Editing a minibinder against a ferritin-like protein

The target is a ferritin-like domain-containing protein from Acetobacteraceae.

Target sequence: MTDSIQDIYITGLVNARAVETQAIQLLSRQVERLENYPEMEAVLRRHITESEAQRDRLDHLLEELGTSNSTVKDMVTGLMANMAALGHAVAPDEVIKNSLANYAFEHYEIATYNSLLTLADLAGHASAPAALKQSLTEEQRMAQWCADHLDATTRRYVQLRVSGEKAGV

Starting binder sequence: SEETEEELYEAIQELQQARQEFMQIFMEFMSIDDDDDDEEEEERTAELLAQLAEKLPRMEKLAARIKELARQQ

Predicted complex (target, then binder):
Amino acid sequence: MTDSIQDIYITGLVNARAVETQAIQLLSRQVERLENYPEMEAVLRRHITESEAQRDRLDHLLEELGTSNSTVKDMVTGLMANMAALGHAVAPDEVIKNSLANYAFEHYEIATYNSLLTLADLAGHASAPAALKQSLTEEQRMAQWCADHLDATTRRYVQLRVSGEKAGV
Amino acid sequence: SEETEEELYEAIQELQQARQEFMQIFMEFMSIDDDDDDEEEEERTAELLAQLAEKLPRMEKLAARIKELARQQ
Repeated sequence: MTDSIQDIYITGLVNARAVETQAIQLLSRQVERLENYPEMEAVLRRHITESEAQRDRLDHLLEELGTSNSTVKDMVTGLMANMAALGHAVAPDEVIKNSLANYAFEHYEIATYNSLLTLADLAGHASAPAALKQSLTEEQRMAQWCADHLDATTRRYVQLRVSGEKAGV
Repeated sequence: SEETEEELYEAIQELQQARQEFMQIFMEFMSIDDDDDDEEEEERTAELLAQLAEKLPRMEKLAARIKELARQQ
């Protein structure tokens, strides 16, 4: 039996909401540990706020579709269950590994929001494109920042290491 | 057409599978113990990063494919 486009779209929104919750937790743990990367800390704190807004937009879209928490639970996928388990994951101490992880995660979200825009169109959800495009733009900017600042982060890491200071945070 | 509709559903299913695979790999990558002296952990970390890097272009291509197929509907 093939799921309807609306079922696929609603499941996609639910999974994206779970992903935003995980992003907030992961970035919060990174920010709590940063000591020597003040620009990165500021950018991560701003993106946490953006992720909270992205999650709120997804909640509003789900509400417009009449989706309740009990309905969401009935539509949970294996990815959704894995997202909930990630709530206990420990962010690594190493800023370079975290920078690469953040870059990969933002591109995962870019693909997610691009697919949601198409699904929203197929499902006829007229209000969704504005909200989903705003979230997509925020993720694209964050991904670009990650790409643009890996070199500067690496140079600061080396500087701190050779001076005997704490480099990984 | 019926062929295009089948291709659309297949592409959607493939993207969902690729997203699940990405997240499983990402979870393993984030769970690695952060012991800087462990060569085995460094090798595993590099392997997982390579797998994540491989999955990203596939997801982007699938999302673009889905958009094109949907336009043909």

Every structure and every change in binding described here is a computed prediction, not a measurement.

Round 1 makes F22S and K67P in the starting binder, our first incumbent. Phe22, on its first helix, rests against target Ala104 and Tyr108, while Lys67, on its second, grazes target Thr118. Is the edited binder weaker or stronger?

Prediction: Much weaker. Ser22 still meets target Tyr108 but not Ala104, Pro67 touches target Thr118, and the binder shifts position. Losing an aromatic ring and putting proline in a helix could both contribute.

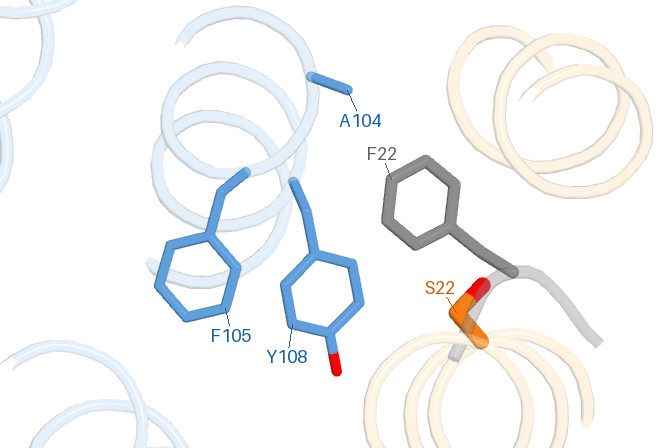
F22S beside target Ala104, Phe105 and Tyr108, with the old side chain gray, the new one orange and the target's residues blue. Each close-up shows one of several predicted models, with close polar atoms joined by dashes; some don't hold up in repeat predictions, and the text doesn't count them.

Round 2 tries M23Y, E60Y and A63L. Binder Met23 touches target Tyr108, Glu60 skims target His107, and Ala63 skims target Ala111 and Asn114. Do these edits leave binding better or worse?

Prediction: Far worse. Tyr23 turns to target Val19 and Leu86, Tyr60 hydrogen-bonds to target His107, and Leu63 settles against target Ala111, Asn114 and Ser115. Contacts with target Asn82 and Leu122 disappear, so the added bulk may disturb the fit elsewhere.

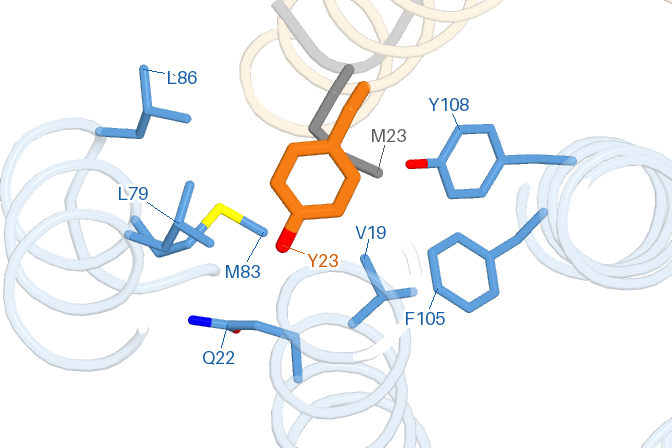
M23Y among target Val19, Leu86, Phe105 and Tyr108.

Round 3 brings I12Y, Q24E and M27Q. Binder Ile12 lies against target Ile8, Gln24 has no lasting contact, and Met27 meets target Asn82 and Leu86. Does binding get worse or better?

Prediction: Worse, most likely. Tyr12 adds target Leu119 and Glu24 stays free, but Gln27 only brushes target Met83 and Leu86. Looser packing at position 27 is one possible cause.

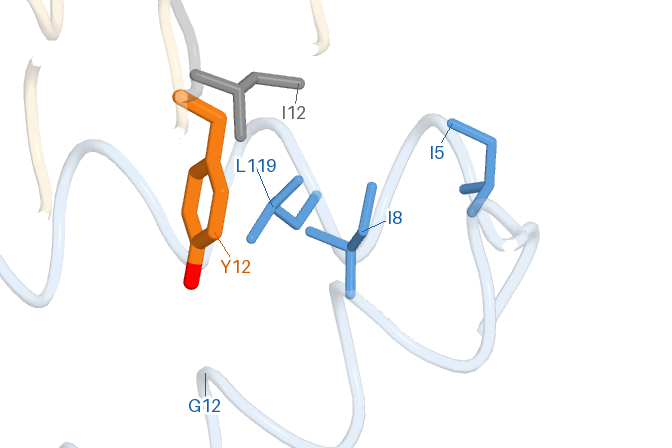
I12Y near target Ile5, Ile8 and Leu119.

Round 4 pairs F22M with I32D. Binder Phe22 sits on target Ala104 and Tyr108, while Ile32, in the binder's loop, has no regular partner. Should this variant be a priority to make?

Prediction: No, expected binding falls sharply. The binder cannot be placed reliably, so there are no new contacts to read. Flexible methionine may be a poor substitute for a flat ring, though the extra charge in an acidic loop could also matter.

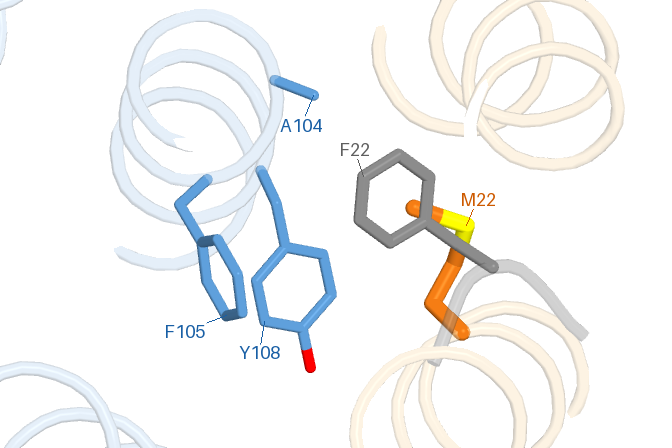
F22M with target Ala104, Phe105 and Tyr108.

Round 5 combines R19K, F29D and L56P. Binder Arg19 touches target Tyr108 and hydrogen-bonds to Thr112. Phe29 covers target Lys97 and Ala101, and Leu56 meets target Ala104 and His107. In which direction, if any, does binding move?

Prediction: Downward. Lys19 preserves the hydrogen bond, but Asp29 lets go of the target and Pro56 keeps only target His107. Lost nonpolar contact and a proline in the second helix are the likelier causes.

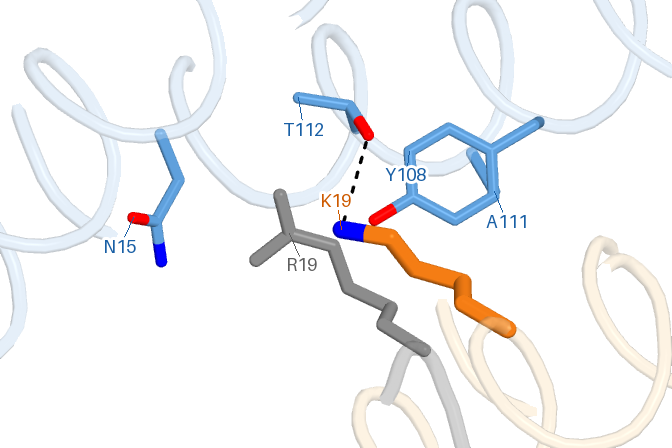
R19K beside target Tyr108, Ala111 and Thr112.

Round 6 makes Q20M, L56R and A70F. Binder Gln20 has no stable contact, Leu56 leans on target Ala104 and His107, and Ala70 meets target Leu122. Is this a better binder, a worse one or an equivalent?

Prediction: A much worse binder. No dependable bound arrangement emerges, so contacts cannot explain the drop. Arginine may put charge where a nonpolar side chain fits, or phenylalanine may crowd the space alanine occupied.

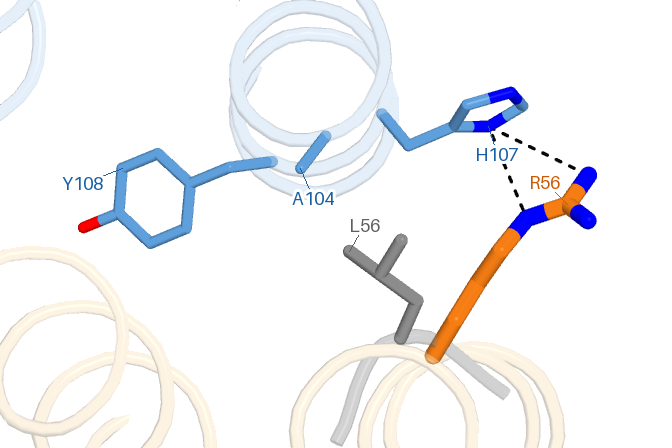
L56R with target Ala104, His107 and Tyr108.

Round 7 tries M23F, F26I and D34K. Binder Met23 touches target Tyr108, Phe26 nestles among target Leu26, Ala101 and Phe105, and Asp34 lies near the similarly charged target Asp93. Weaker or stronger?

Prediction: Much weaker. Phe23 and Ile26 both contact target Phe105 and Tyr108, but position 26 gives up target Leu26 and Ala101. Lys34 trades one like-charge neighbour for another, target Arg33. Moving the ring along the helix apparently does not replace what it did at 26.

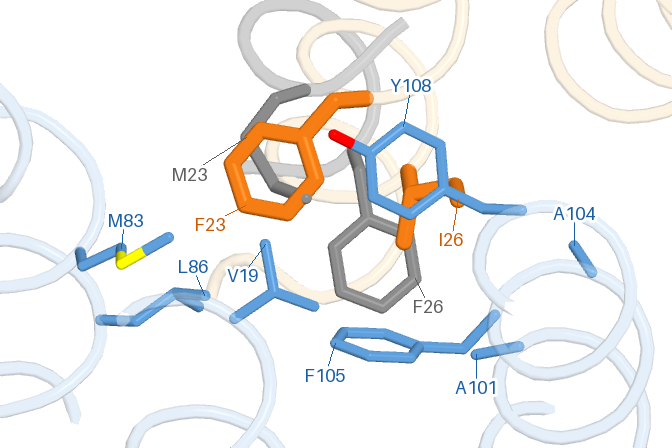
M23F and F26I among target Met83, Ala101, Phe105 and Tyr108.

Round 8 pairs M27F with F29H. Binder Met27 rests on target Asn82 and Leu86, and Phe29 on target Lys97 and Ala101. Is binding better or worse than the incumbent's?

Prediction: Worse. Phe27 spreads across target Gln22, Leu26, Met83 and Leu86, while His29 leaves the old partners for target Pro92. Binder Ile12 also loses target Ile8. The broader contact at 27 seems not to repay these losses.

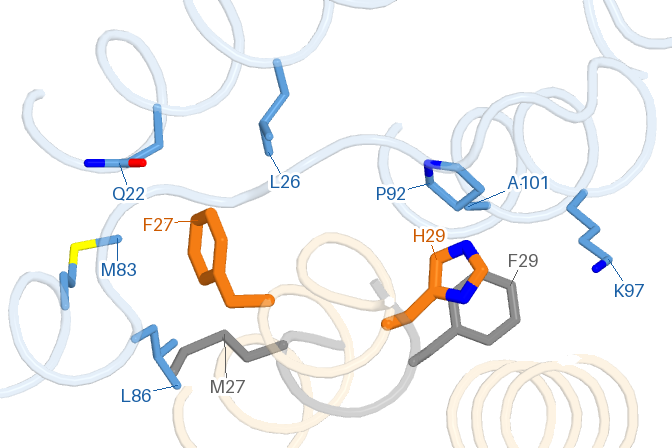
M27F and F29H near target Leu86, Pro92, Lys97 and Ala101.

Round 9 brings Y9G and I32P. Binder Tyr9 lies against target Thr2 and Ile5, and Ile32 has no persistent contact. Does binding get worse or better?

Prediction: Probably worse. Neither new residue engages the target, and binder Arg19 loses its packing against target Thr112. Glycine removes a side chain and tends to destabilize helices, which may explain the decline, although proline could also constrain the loop.

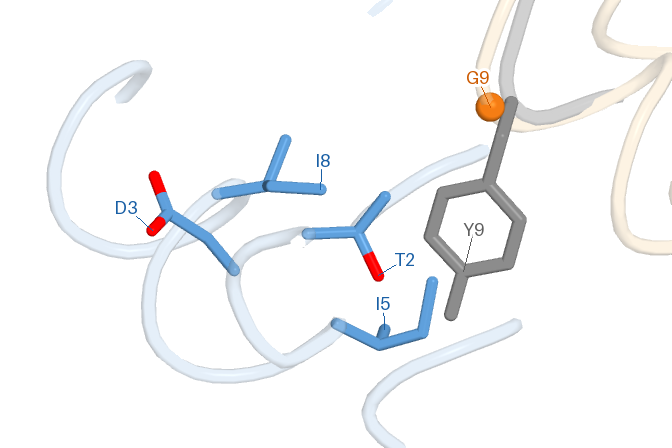
Y9G beside target Thr2, Ile5 and Ile8.

Round 10 makes Y9I and M59L. Binder Tyr9 touches target Thr2 and Ile5, and Met59 touches target Tyr108. Does this variant deserve priority?

Prediction: No, modelled binding falls. Ile9 contacts target Ile8 instead, while Leu59 keeps target Tyr108. Both replacements for Tyr9 lose the very start of the target chain, suggesting that the ring's reach is useful.

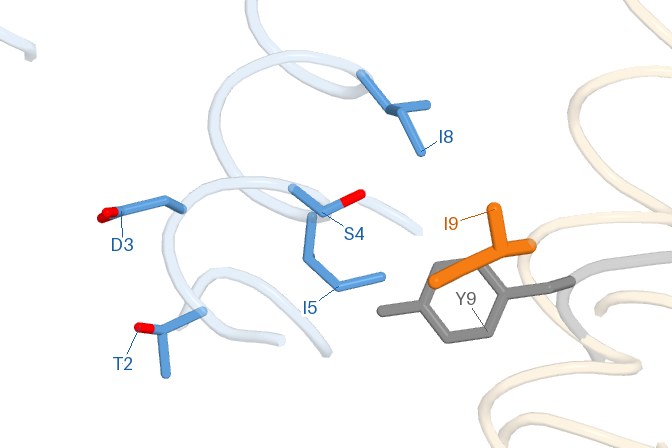
Y9I beside target Thr2, Ile5 and Ile8.

Round 11 tries R19G and Q24N. Binder Arg19 lies along target Tyr108 and hydrogen-bonds to Thr112, while Gln24 has no regular partner. Which way does binding move, if at all?

Prediction: Essentially no change, so the incumbent stays. Gly19 only grazes target Tyr108, and Asn24 remains free. Binder Ile12 gains target Leu119, and binder Met59 gains target Ala111. Either these contacts compensate, or the arginine contributes less than its hydrogen bond suggests.

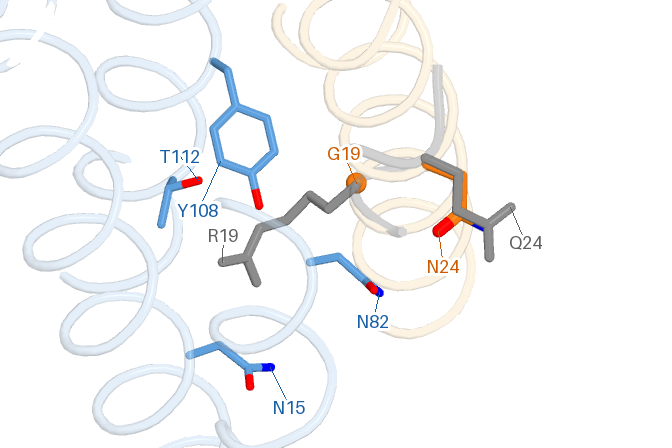
R19G and Q24N with target Asn15, Asn82, Tyr108 and Thr112.

Round 12 pairs F26A with L49I. Binder Phe26 fits among target Leu26, Ala101 and Phe105, and Leu49 meets target Leu100. Better binder, worse binder or equivalent?

Prediction: A far worse binder. Its position on the target becomes uncertain. Alanine probably leaves a hole where the ring sat, consistent with round 7, but the effect of L49I cannot be separated out.

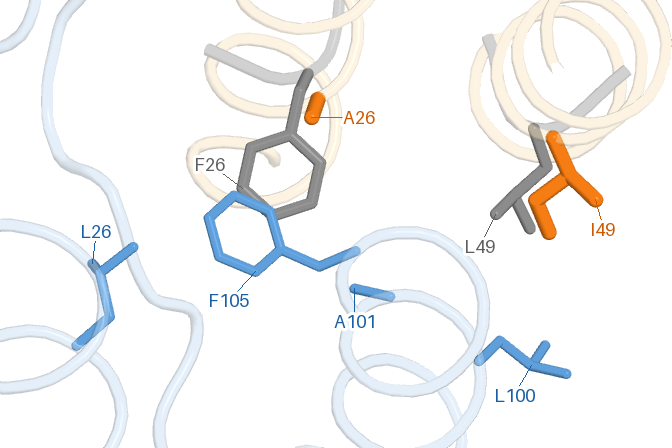
F26A and L49I with target Leu26, Leu100, Ala101 and Phe105.

Round 13 makes F22L and I32V. Binder Phe22 contacts target Ala104 and Tyr108, and Ile32 has no lasting partner. Is the result weaker or stronger?

Prediction: Much weaker. Leu22 keeps only target Tyr108, and Val32 brushes target Val90. The binder shifts, taking its Arg19 and Met23 off target Tyr108. Designs with serine, methionine and leucine at 22 all fare badly, suggesting that the ring's shape matters beyond its nonpolar character.

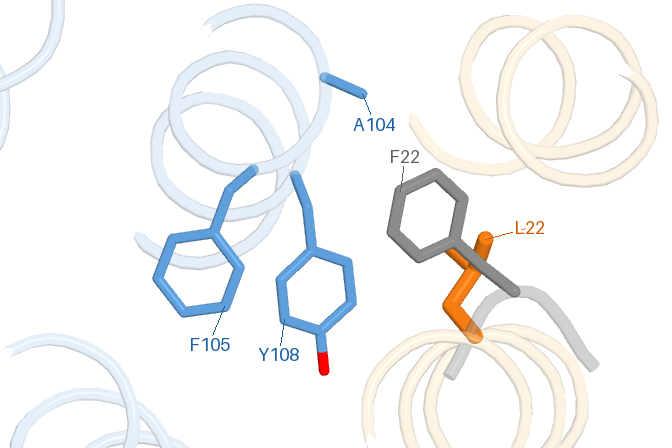
F22L with target Ala104, Phe105 and Tyr108.

Round 14 brings L15F and Q20E. Binder Leu15 only just reaches target Ser115, and Gln20 has no stable contact. Do these edits leave binding better or worse?

Prediction: Better, and both edits pass into a new incumbent. Phe15 lies against target Ala111 and Ser115, while Glu20 finds no steady partner. Binder Ile12 gains target Leu119 and binder Met23 gains target Phe105, though Arg19 trades packing against target Thr112 for Asn15. The larger ring plausibly fills room above small target side chains, but neither edit is tested alone.

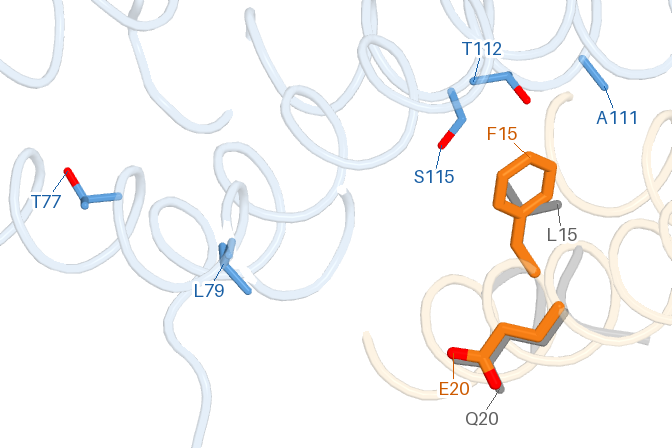
L15F and Q20E near target Leu79, Ala111, Thr112 and Ser115.

Round 15 combines I12V, Q13Y and R19Q. In the incumbent, Ile12 touches target Ile8 and Leu119, Gln13 has no regular contact, and Arg19 meets target Asn15 and Tyr108. Should this variant be a priority?

Prediction: Yes, computed binding rises, and all three edits join the incumbent. Val12 keeps target Ile8, Tyr13 stays free, and Gln19 touches target Tyr108 and hydrogen-bonds to Thr112. Binder Phe15, Met23 and Phe26 gain target Thr112, Met83 and Leu86, respectively. Shorter side chains may let the helix seat more closely. Round 11 cautions against crediting the hydrogen bond alone.

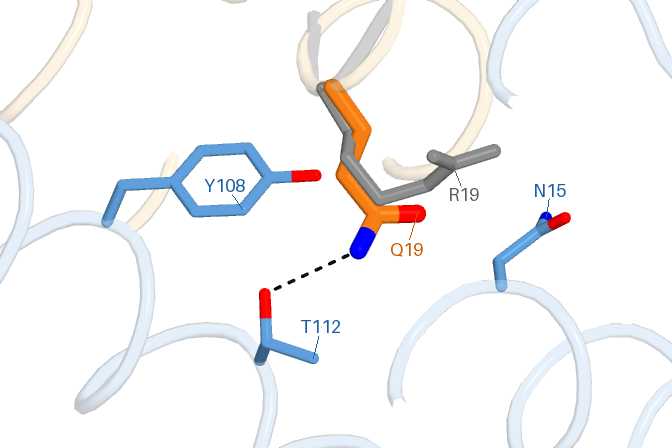
R19Q beside target Asn15, Tyr108 and Thr112.

Round 16 tries Y13D and M27H. Binder Tyr13 has no lasting contact, and Met27 now rests on target Ala85 and Leu86. In which direction does binding go, if any?

Prediction: Neither up nor down to speak of, and the incumbent stands. Asp13 stays free, while His27 keeps target Leu86 and hydrogen-bonds to target Gln22. Gains and losses nearby may cancel. Position 27 seems to tolerate a polar residue that finds a partner.

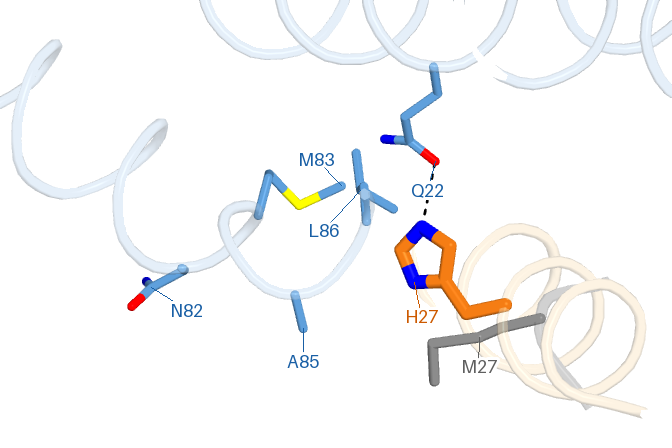
M27H near target Gln22, Ala85 and Leu86.

Round 17 pairs M23F with D35E. Binder Met23 is now surrounded by target Val19, Leu79, Met83, Phe105 and Tyr108, and Asp35 sits near the negative charge of target Asp93. Better, worse or equivalent?

Prediction: A worse binder. Phe23 gains target Gln22 but loses Phe105 and Tyr108, while Glu35 moves clear of the target. Easing a charge repulsion should not hurt, so the likelier cause is a rigid ring fitting less well than flexible methionine.

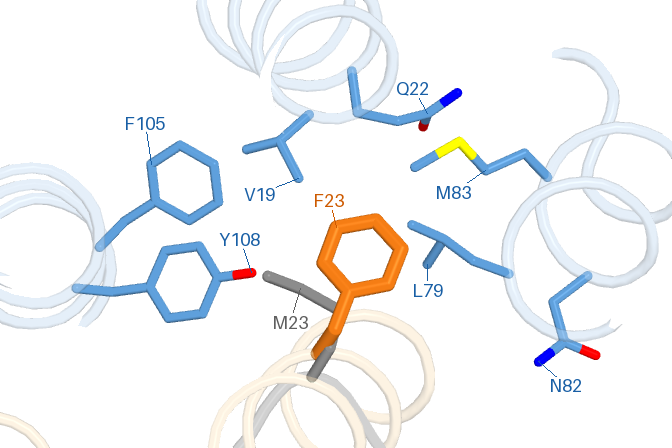
M23F among target Val19, Leu79, Met83, Phe105 and Tyr108.

Round 18 makes M23L, F26I and M27L. Binder Met23 occupies that same nonpolar pocket, Phe26 touches target Leu26, Leu86, Ala101 and Phe105, and Met27 meets target Ala85 and Leu86. Weaker or stronger?

Prediction: Weaker. Leu23 misses target Val19 and Leu79, Ile26 reaches only target Ala104 and Phe105, and Leu27 keeps only target Leu86. These branched side chains remain nonpolar but appear to lack the reach of the originals.

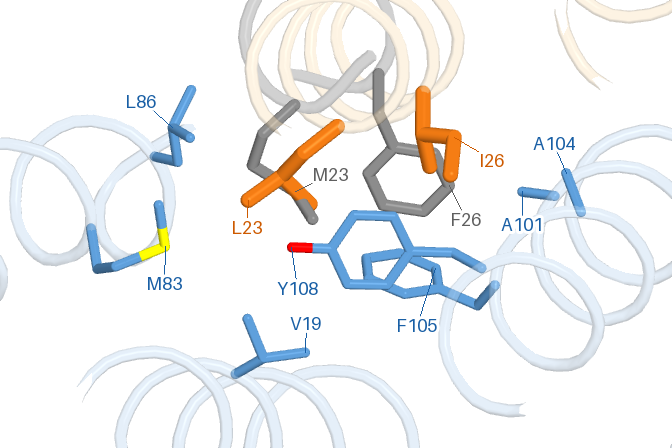
M23L and F26I among target Val19, Met83, Ala104 and Phe105.

The best design overall is the incumbent from round 15, which carries I12V, Q13Y, L15F, R19Q and Q20E. It is predicted to bind far better than the starting design, with a confidently modelled interface.

Final sequence: SEETEEELYEAVYEFQQAQEEFMQIFMEFMSIDDDDDDEEEEERTAELLAQLAEKLPRMEKLAARIKELARQQ

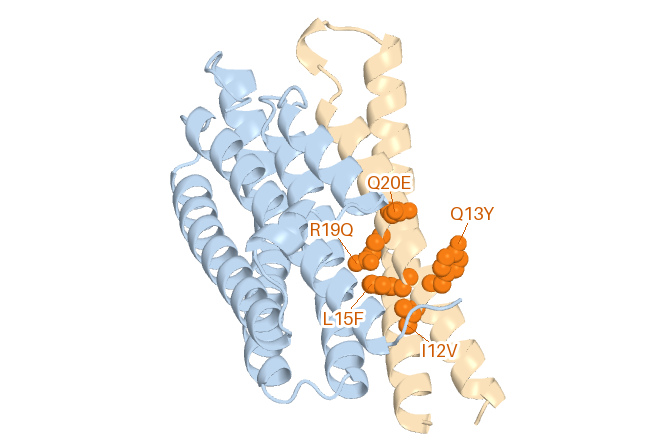
The final complex, with the target pale blue, the binder pale orange and the side chains that differ from the start as orange spheres.

What does this target want? The predictions favor a largely nonpolar face on the binder's first helix, with each side chain shaped to its site. That means phenylalanine at 22 against target Ala104 and Tyr108, phenylalanine at 26 against target Leu26, Ala101 and Phe105, and flexible methionine at 23 reaching from target Val19 to Tyr108. They also favor keeping binder Tyr9 and Phe29 at the ends of this face, and Leu49, Leu56 and Met59 along the second helix. Because the edits come in groups, each preference is an inference.

The designs with improved predictions add a ring at binder position 15, over target Ala111 and Ser115, and then a compact valine at 12 and a glutamine at 19 that hydrogen-bonds to target Thr112. Binder Glu20 ends up against target Gly78 and Leu79. Binder positions 13, 19 and 24 look comparatively forgiving, and 27 accepts histidine.

The predictions argue against shrinking the binder's rings at 22 and 26, putting a ring or a branch at 23, placing charge at 29 or 56, and introducing proline into a helix. They also give little reason to chase extra contacts with bulky side chains when those cost the binder its existing fit.